The target is a carboxymuconolactone decarboxylase family protein from Thermoplasmata.

Target sequence: MKKDPEQQEEMERRLAEEEKIVGHVPVVHQILSDRPDMLLPNLDVSESMFAGEKVLPHKVKHLIALGAAVAGGSPYCIRAQMENAKMFGATEDEVLEALQIACYMGMTRGQSISFRVFADVFGKEYTE

Starting nanobody, numbered sequentially rather than by an antibody scheme: EVQLVESGGGLVQAGGSLRLSCVASGITVGGYAIAWYRQPPGNERDWVATINRERLNYADSVKGRFTVSRDNAKNTLYLQMNSLEPEDTATYYCWDYLVRIWGQGTLVTVSS

Predicted complex (target, then binder):
Amino acid sequence: MKKDPEQQEEMERRLAEEEKIVGHVPVVHQILSDRPDMLLPNLDVSESMFAGEKVLPHKVKHLIALGAAVAGGSPYCIRAQMENAKMFGATEDEVLEALQIACYMGMTRGQSISFRVFADVFGKEYTE
Amino acid sequence: EVQLVESGGGLVQAGGSLRLSCVASGITVGGYAIAWYRQPPGNERDWVATINRERLNYADSVKGRFTVSRDNAKNTLYLQMNSLEPEDTATYYCWDYLVRIWGQGTLVTVSS
């Protein structure tokens, strides 16, 4: 597939800026850099949610992202989103509660699936 | 509301020094990347320096002359500018990478 020169140039500009500002280009962005047609929309999606003022307060956005990171089991994302939430004023108690809620959702997913299998194996009938 | 407010600009003679301040509210300075940019008259904004946690990066044109520091208690980022040259004349902005907002800028004029 031939690369669009304008996309290539724009991607290179944004990655160079990321390197200067952040001090590192994340591995995901490095891998996607062969596909500006994929990387540029990725960056735009992130900006559409996190740049500037939107509907949700920034603290809330990052607590939501933290919960999703917990569910996905990514220590890197958990740390990043916890630090972001703290930057926007999330307290220790708020973060801990968000972690507990996220973990609880994982627990109930396991119960919902496994208990139905349990009922089936042991010939128990319950109404939905 | 996240807000960045720059101050400390002014008129200074070549070879002189200035210290710029960027006071943040709604976000804690130093948790993620925050940068200084400058816009010379009639030109585009140029990156000057970044602090990301403990990592500092500087543009080649300012290395050795400019120093970034922060005061977490005041939620303030500083740009110490020494050995100023007329080419340093610009409006200086701070910019937060996570929120992607700019301050209103502070004008620095370096006369020869």

All structures and binding effects described here are model predictions, not experimental findings.

The first variant changes tyrosine 97 to tryptophan and leucine 98 to methionine in CDR3, and is expected to enhance affinity. Tyr97 rests against the target's Ile21 and Val22, and the larger indole keeps both while reaching Glu17 and Glu18. Met98 holds on to the target's Phe88 and trades Asn84 for Met87. Broader coverage and a more hydrophobic partner could each help, but their effects cannot be separated. The pair becomes the running best.

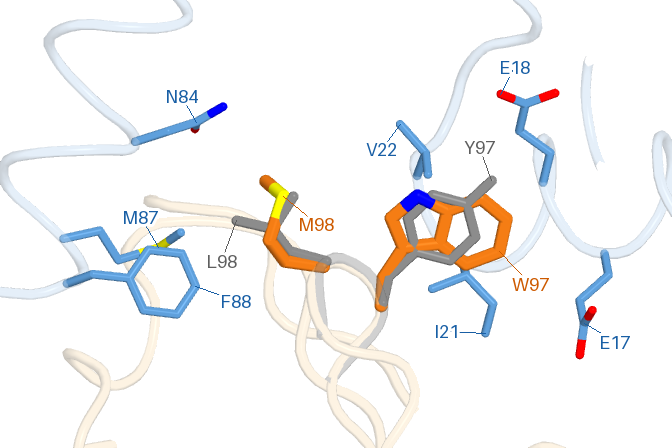
Tyrosine 97 to tryptophan and leucine 98 to methionine, with old side chains gray, new ones orange, and target residues including Glu17, Glu18, Ile21, Val22, Met87 and Phe88 blue. Throughout, dashed lines are the polar contacts of just the one model drawn; the text counts only contacts that most of the models share.

Changing glycine 26 to serine in CDR1 is expected to reduce affinity. The glycine only grazes the target's Phe88, and the serine variant cannot be placed reliably. The loop may need glycine's backbone freedom here.

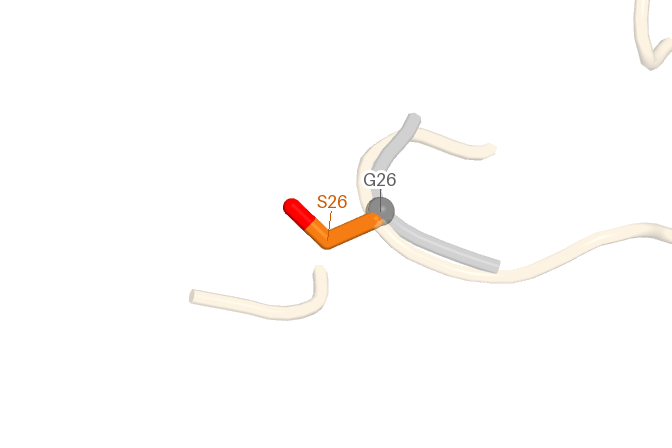
Glycine 26 to serine, with no target residue near enough to show.

Glycine 31 to tryptophan, also in CDR1, is expected to reduce affinity. Gly31 brushes the target's Met87, but with tryptophan the binding arrangement is uncertain, so no new contact can be trusted. The position may not tolerate a side chain.

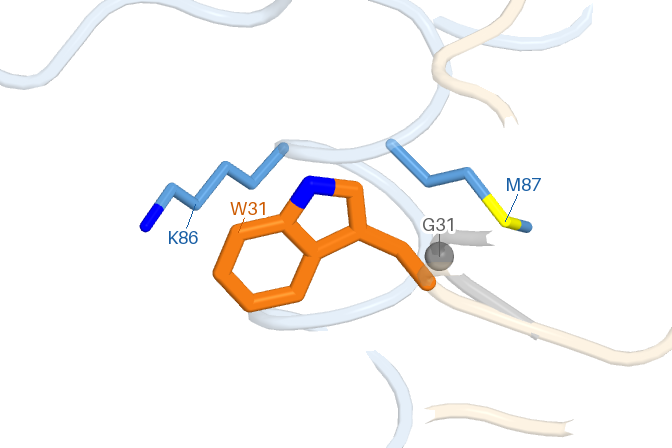
Glycine 31 to tryptophan, beside the target's Lys86 and Met87.

With valine 99 to threonine in CDR3, affinity is expected to be greatly enhanced. Both residues form a backbone-to-backbone hydrogen bond with the target's Gly52 and lie against His58 and Phe88. Nearby, the binder's Ile101 gains contact with the target's Gly52 and Glu53, while Arg100 loses its packing against Glu47. Threonine keeps valine's branched shape and adds a hydroxyl, which may let the loop settle differently, though the contacts do not fully explain so large a gain. Thr99 joins the running best.

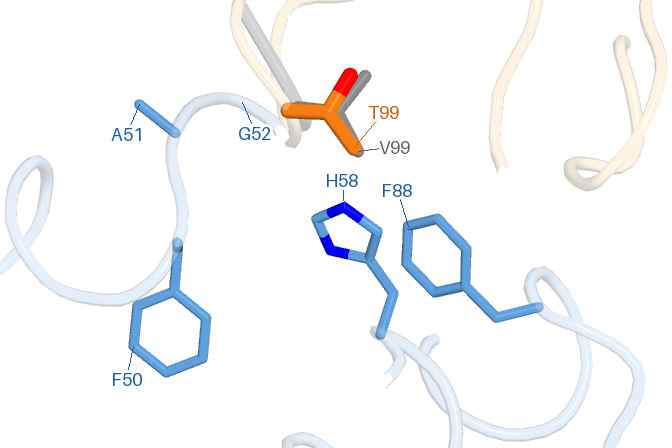
Valine 99 to threonine, among the target's Phe50, Ala51, Gly52, His58 and Phe88.

Mutating threonine 28 to isoleucine in CDR1 is expected to reduce affinity. Isoleucine preserves the packing and main-chain hydrogen bond with the target's Met87, but lacks the hydroxyl that also bonds to that residue's backbone. That loss may carry a cost in this setting.

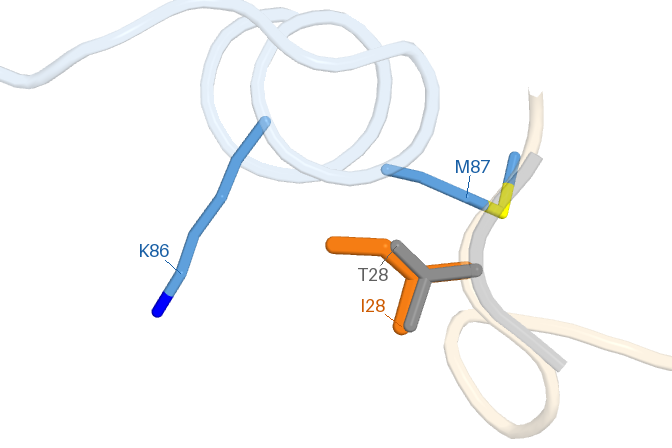
Threonine 28 to isoleucine, next to the target's Lys86 and Met87.

Tyrosine 32 to aspartate in CDR1 is expected to leave affinity about the same. The tyrosine spans the target's Val22 and Met87, whereas the shorter aspartate reaches only Met87, and the binder's Met98 picks up the target's Asn84. The ring seems dispensable here, but with no gain the running best keeps it.

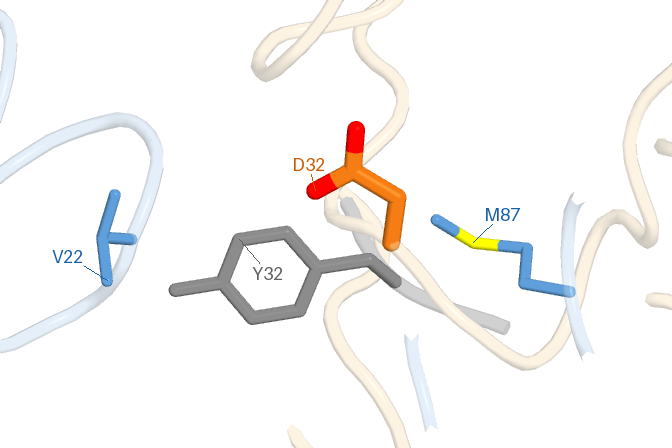
Tyrosine 32 to aspartate, with the target's Val22 and Met87.

A large reduction in affinity is expected from glycine 31 to lysine. In place of glycine's faint contact with Met87, lysine lies against the target's Glu83 and forms a salt bridge with it, and the binder's Tyr32 gains a hydrogen bond to Asn84. However, the binder's Arg53 loses its own bridge to Glu83, and Trp97 loses the target's Glu17. The new charge pair seems merely to replace an existing one, while the added side chain may strain the loop.

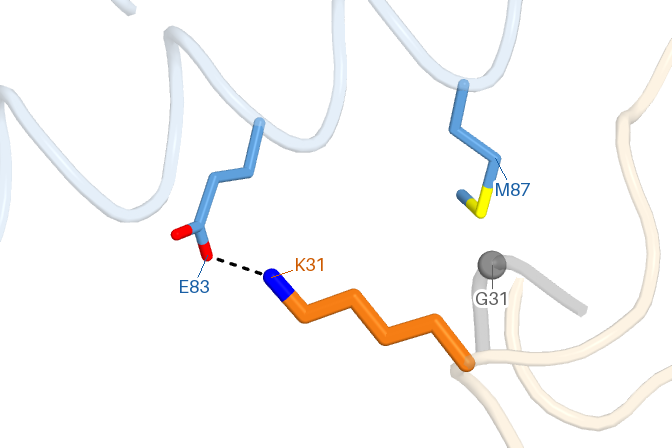
Glycine 31 to lysine, near the target's Glu83 and Met87.

Isoleucine 101 to tyrosine, at the end of CDR3, is expected to reduce affinity. Both side chains touch the target's Gly52 and Glu53, and the binder's Met98 gains Asn84. The contacts do not explain the decline, though a compact aliphatic group may fit this target loop better than a ring.

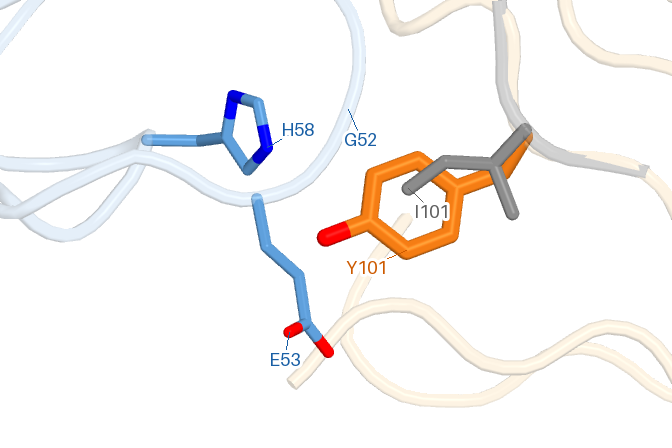
Isoleucine 101 to tyrosine, beside the target's Gly52, Glu53 and His58.

For glycine 26 to proline, affinity is expected to be sharply reduced. Glycine's light touch on the target's Phe88 gives way to a complex that cannot be modelled with confidence. Proline restricts the backbone far more than serine does, which fits the idea that CDR1 needs flexibility here.

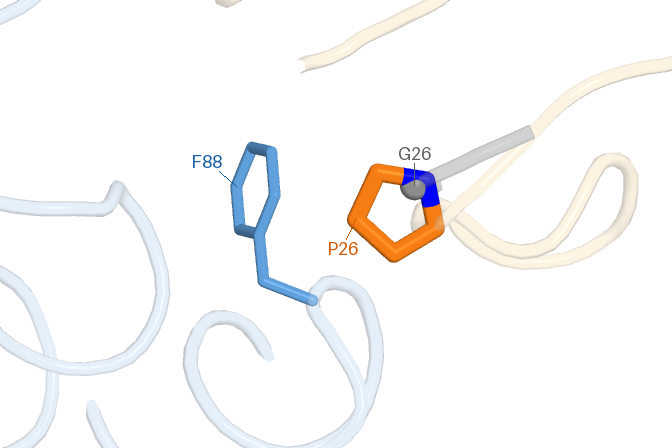
Glycine 26 to proline, with the target's Phe88.

Glycine 31 to asparagine is expected to reduce affinity greatly. Where glycine skims the target's Met87, asparagine finds no lasting partner. The binder's Glu1 loses the target's Glu53, while Met98 gains Asn84. Aromatic, charged and small polar replacements all fare worse, suggesting that the loop's shape depends on glycine.

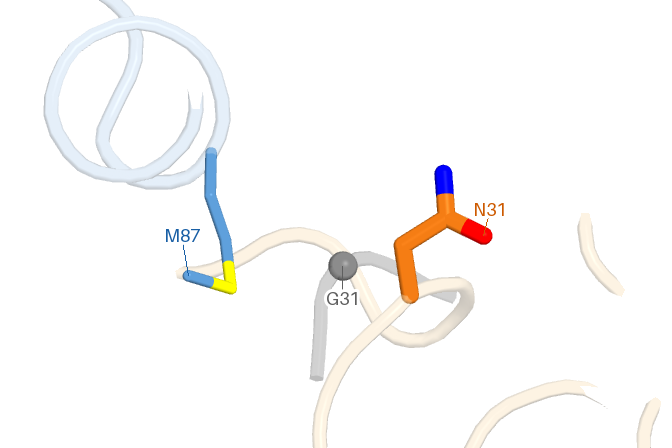
Glycine 31 to asparagine, near the target's Met87.

Replacing threonine 50 with valine in CDR2 is expected to enhance affinity. Both residues sit against the target's Ile21, and exchanging a hydroxyl for a methyl plausibly suits that hydrophobic neighbour. The binder's Arg55 also gains hydrogen bonds to the backbone of the target's Lys20 and Ile21, which may contribute. Val50 is carried into the running best.

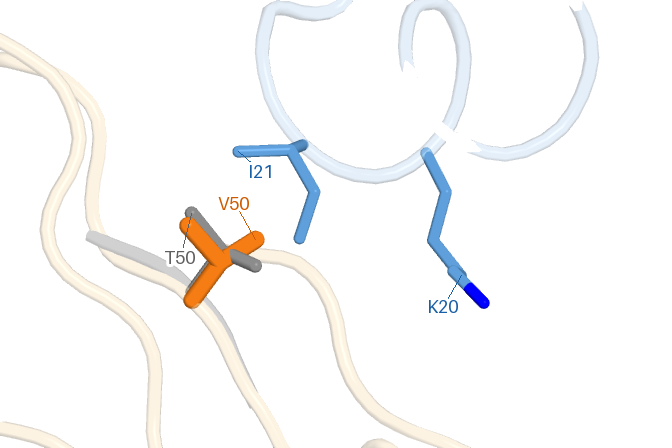
Threonine 50 to valine, against the target's Lys20 and Ile21.

Tryptophan 97 to arginine is expected to reduce affinity. Tryptophan covers the target's Glu17, Glu18, Ile21 and Val22, while arginine forms salt bridges with the glutamates, keeps Ile21 and gives up Val22. The binder's Arg100 adds a bridge to Glu17 and packing with Glu47, but Ala33 leaves Ile21 and Arg55 loses its backbone bonds. Charge pairing apparently does not make up for the indole's broad surface.

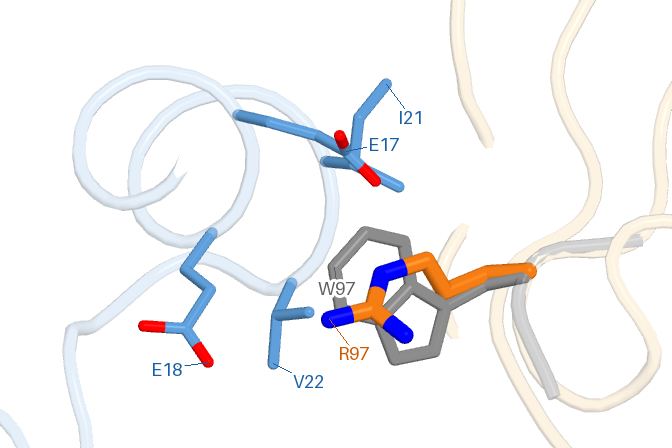
Tryptophan 97 to arginine, facing the target's Glu17, Glu18, Ile21 and Val22.

Together, isoleucine 27 to threonine in CDR1 and isoleucine 101 to tyrosine are expected to reduce affinity substantially. Ile27 touches the target's Met87 and Phe88, but Thr27 retains only Phe88. Tyr101 keeps the target's Gly52 and Glu53 and adds hydrogen bonds to the Glu53 side chain and backbone, while the binder's Val2 loses its backbone bond to that glutamate. Arg100 gains a bridge to the target's Glu17. Tyr101 was unfavorable alone on an earlier background, so the decline cannot be assigned to Thr27 only.

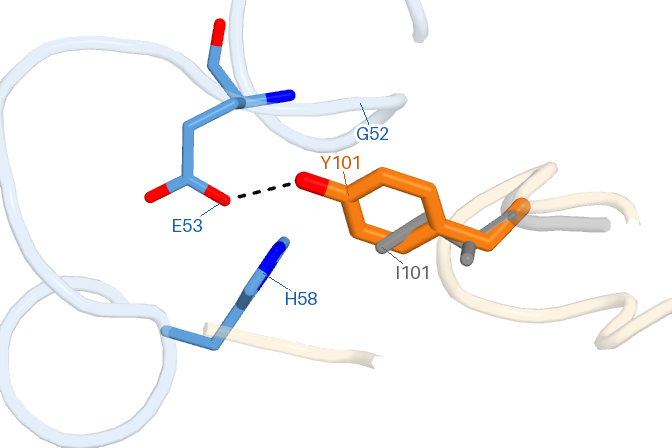
Isoleucine 101 to tyrosine, with the target's Gly52, Glu53 and His58.

Affinity is expected to be reduced by tryptophan 97 to isoleucine. Of the indole's target partners, only Ile21 remains, with Glu17, Glu18 and Val22 lost. The binder's Arg55 gives up its bond to the Ile21 backbone as Asn52 gains one, and Arg100 again picks up Glu17 and packing with Glu47. Hydrophobicity alone seems insufficient without tryptophan's breadth.

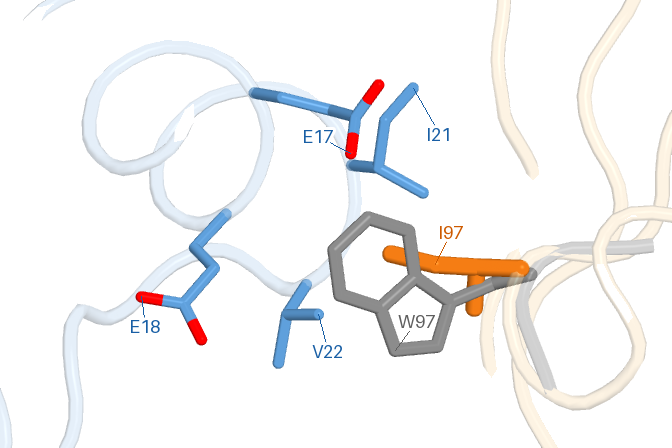
Tryptophan 97 to isoleucine, opposite the target's Glu17, Glu18, Ile21 and Val22.

Combining isoleucine 27 to alanine with alanine 33 to glutamine, both in CDR1, is expected to reduce affinity greatly. Ala27 keeps the target's Phe88 but loses Met87, and Gln33 touches Ile21 as alanine did. The binder's Thr28 loses its packing and side-chain hydrogen bond with Met87, and Val2 loses its bond to Glu53. A looser hold on Met87 or crowding at Ile21 could be responsible, since neither mutation is tested alone.

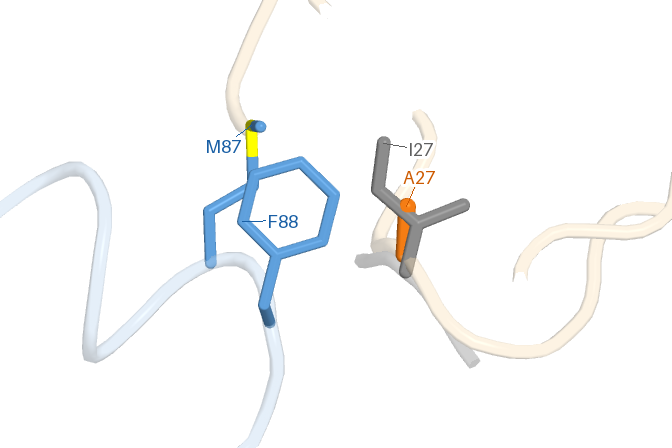
Isoleucine 27 to alanine, beside the target's Met87 and Phe88.

Threonine 28 to isoleucine, now with Val50 present, is expected to leave affinity essentially unchanged. As before, the hydroxyl's bond to the target's Met87 disappears while the packing and main-chain bond survive. The contacts do not explain the differing outcomes, so the hydroxyl's value is uncertain. Thr28 stays.

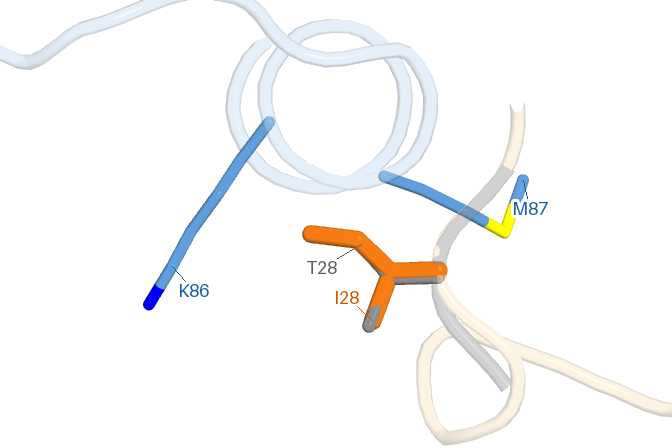
Threonine 28 to isoleucine, alongside the target's Lys86 and Met87.

Changing arginine 55 to histidine in CDR2 is expected to reduce affinity. Arginine bonds to the backbone of the target's Lys20 and Ile21 and rests on Gly23, whereas histidine makes no stable contact. The binder's Asn52 gains a bond to the Ile21 backbone, but Ala33 loses Ile21 and Met98 loses Phe88. Arginine's reach and hydrogen-bond donors probably suit the carbonyls exposed at this helix end.

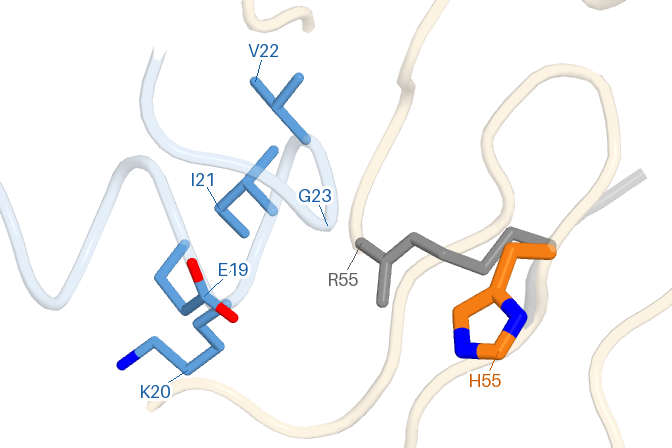
Arginine 55 to histidine, near target residues Glu19 through Gly23.

The pairing of arginine 55 to tyrosine with tryptophan 97 to arginine is expected to reduce affinity. Tyr55 bonds to the backbone of the target's Glu19 and Lys20, rather than Lys20 and Ile21, and lies against Lys20, Val22 and Gly23. Arg97 retains only Ile21, which the binder's Trp95 loses, while Arg100 gains Glu17 and packing with Glu47. Arg97 is already unfavorable alone, so the merit of Tyr55 remains open.

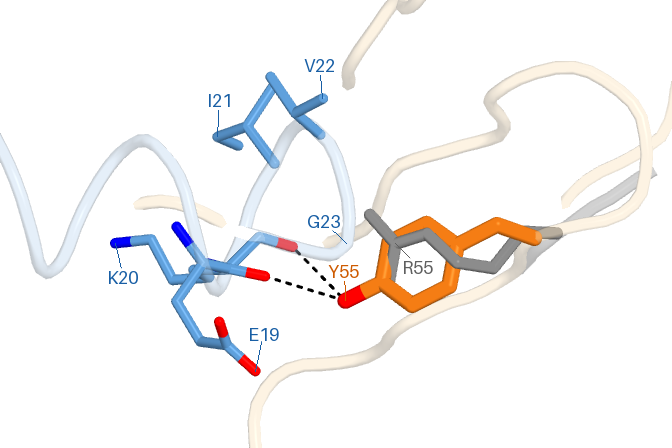
Arginine 55 to tyrosine, along target residues Glu19 through Gly23.

Tyrosine 32 to leucine is expected to reduce affinity. Leucine keeps the target's Met87 but loses Val22, while the binder's Met98 gains Asn84 and Arg100 bridges to Glu17. Aspartate also lost Val22, on an earlier background and without a penalty, so that loss alone does not explain the result.

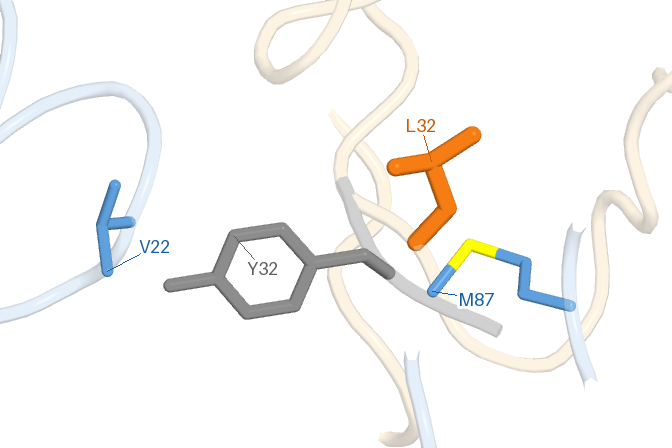
Tyrosine 32 to leucine, with the target's Val22 and Met87.

The best design overall carries Val50, Trp97, Met98 and Thr99. It is expected to have greatly enhanced affinity over the starting nanobody, and its modelled interface is moderately confident.

Final sequence: EVQLVESGGGLVQAGGSLRLSCVASGITVGGYAIAWYRQPPGNERDWVAVINRERLNYADSVKGRFTVSRDNAKNTLYLQMNSLEPEDTATYYCWDWMTRIWGQGTLVTVSS

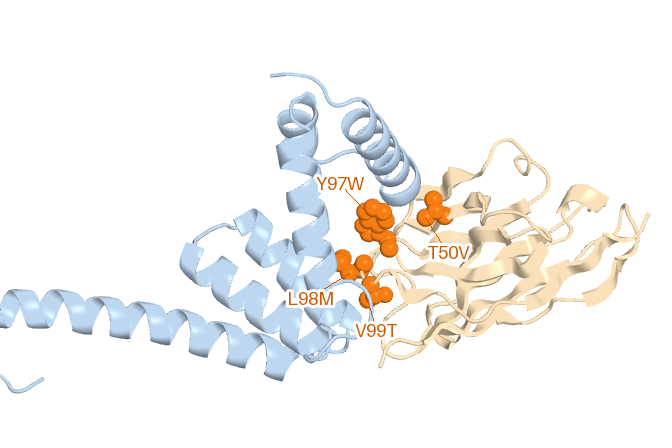
The final complex, with the target pale blue, the binder pale orange and the side chains that differ from the start as orange spheres.

The predictions favor a binder that covers two hydrophobic patches on this target. Around the target's Ile21 and Val22, they favor a broad aromatic at binder position 97 and a small nonpolar residue at 50, supported by Ala33, Trp47 and Trp95, with a long hydrogen-bond donor such as Arg55 reaching the backbone. The target's Met87 and Phe88 are covered by the binder's hydrophobic Ile27 and Met98, although neither is tested alone, and Thr28 bonds to the Met87 backbone. At the target's Gly52 and Glu53 loop, the preference is for threonine at 99 and a compact aliphatic residue at 101. The binder's Arg53 and Arg100 pair with the target's Glu83 and Glu47.

The predictions argue against replacing Gly26 or Gly31, exchanging Trp97 for a narrower side chain, placing tyrosine at 101, and adding salt bridges or hydrogen bonds at the expense of existing contacts.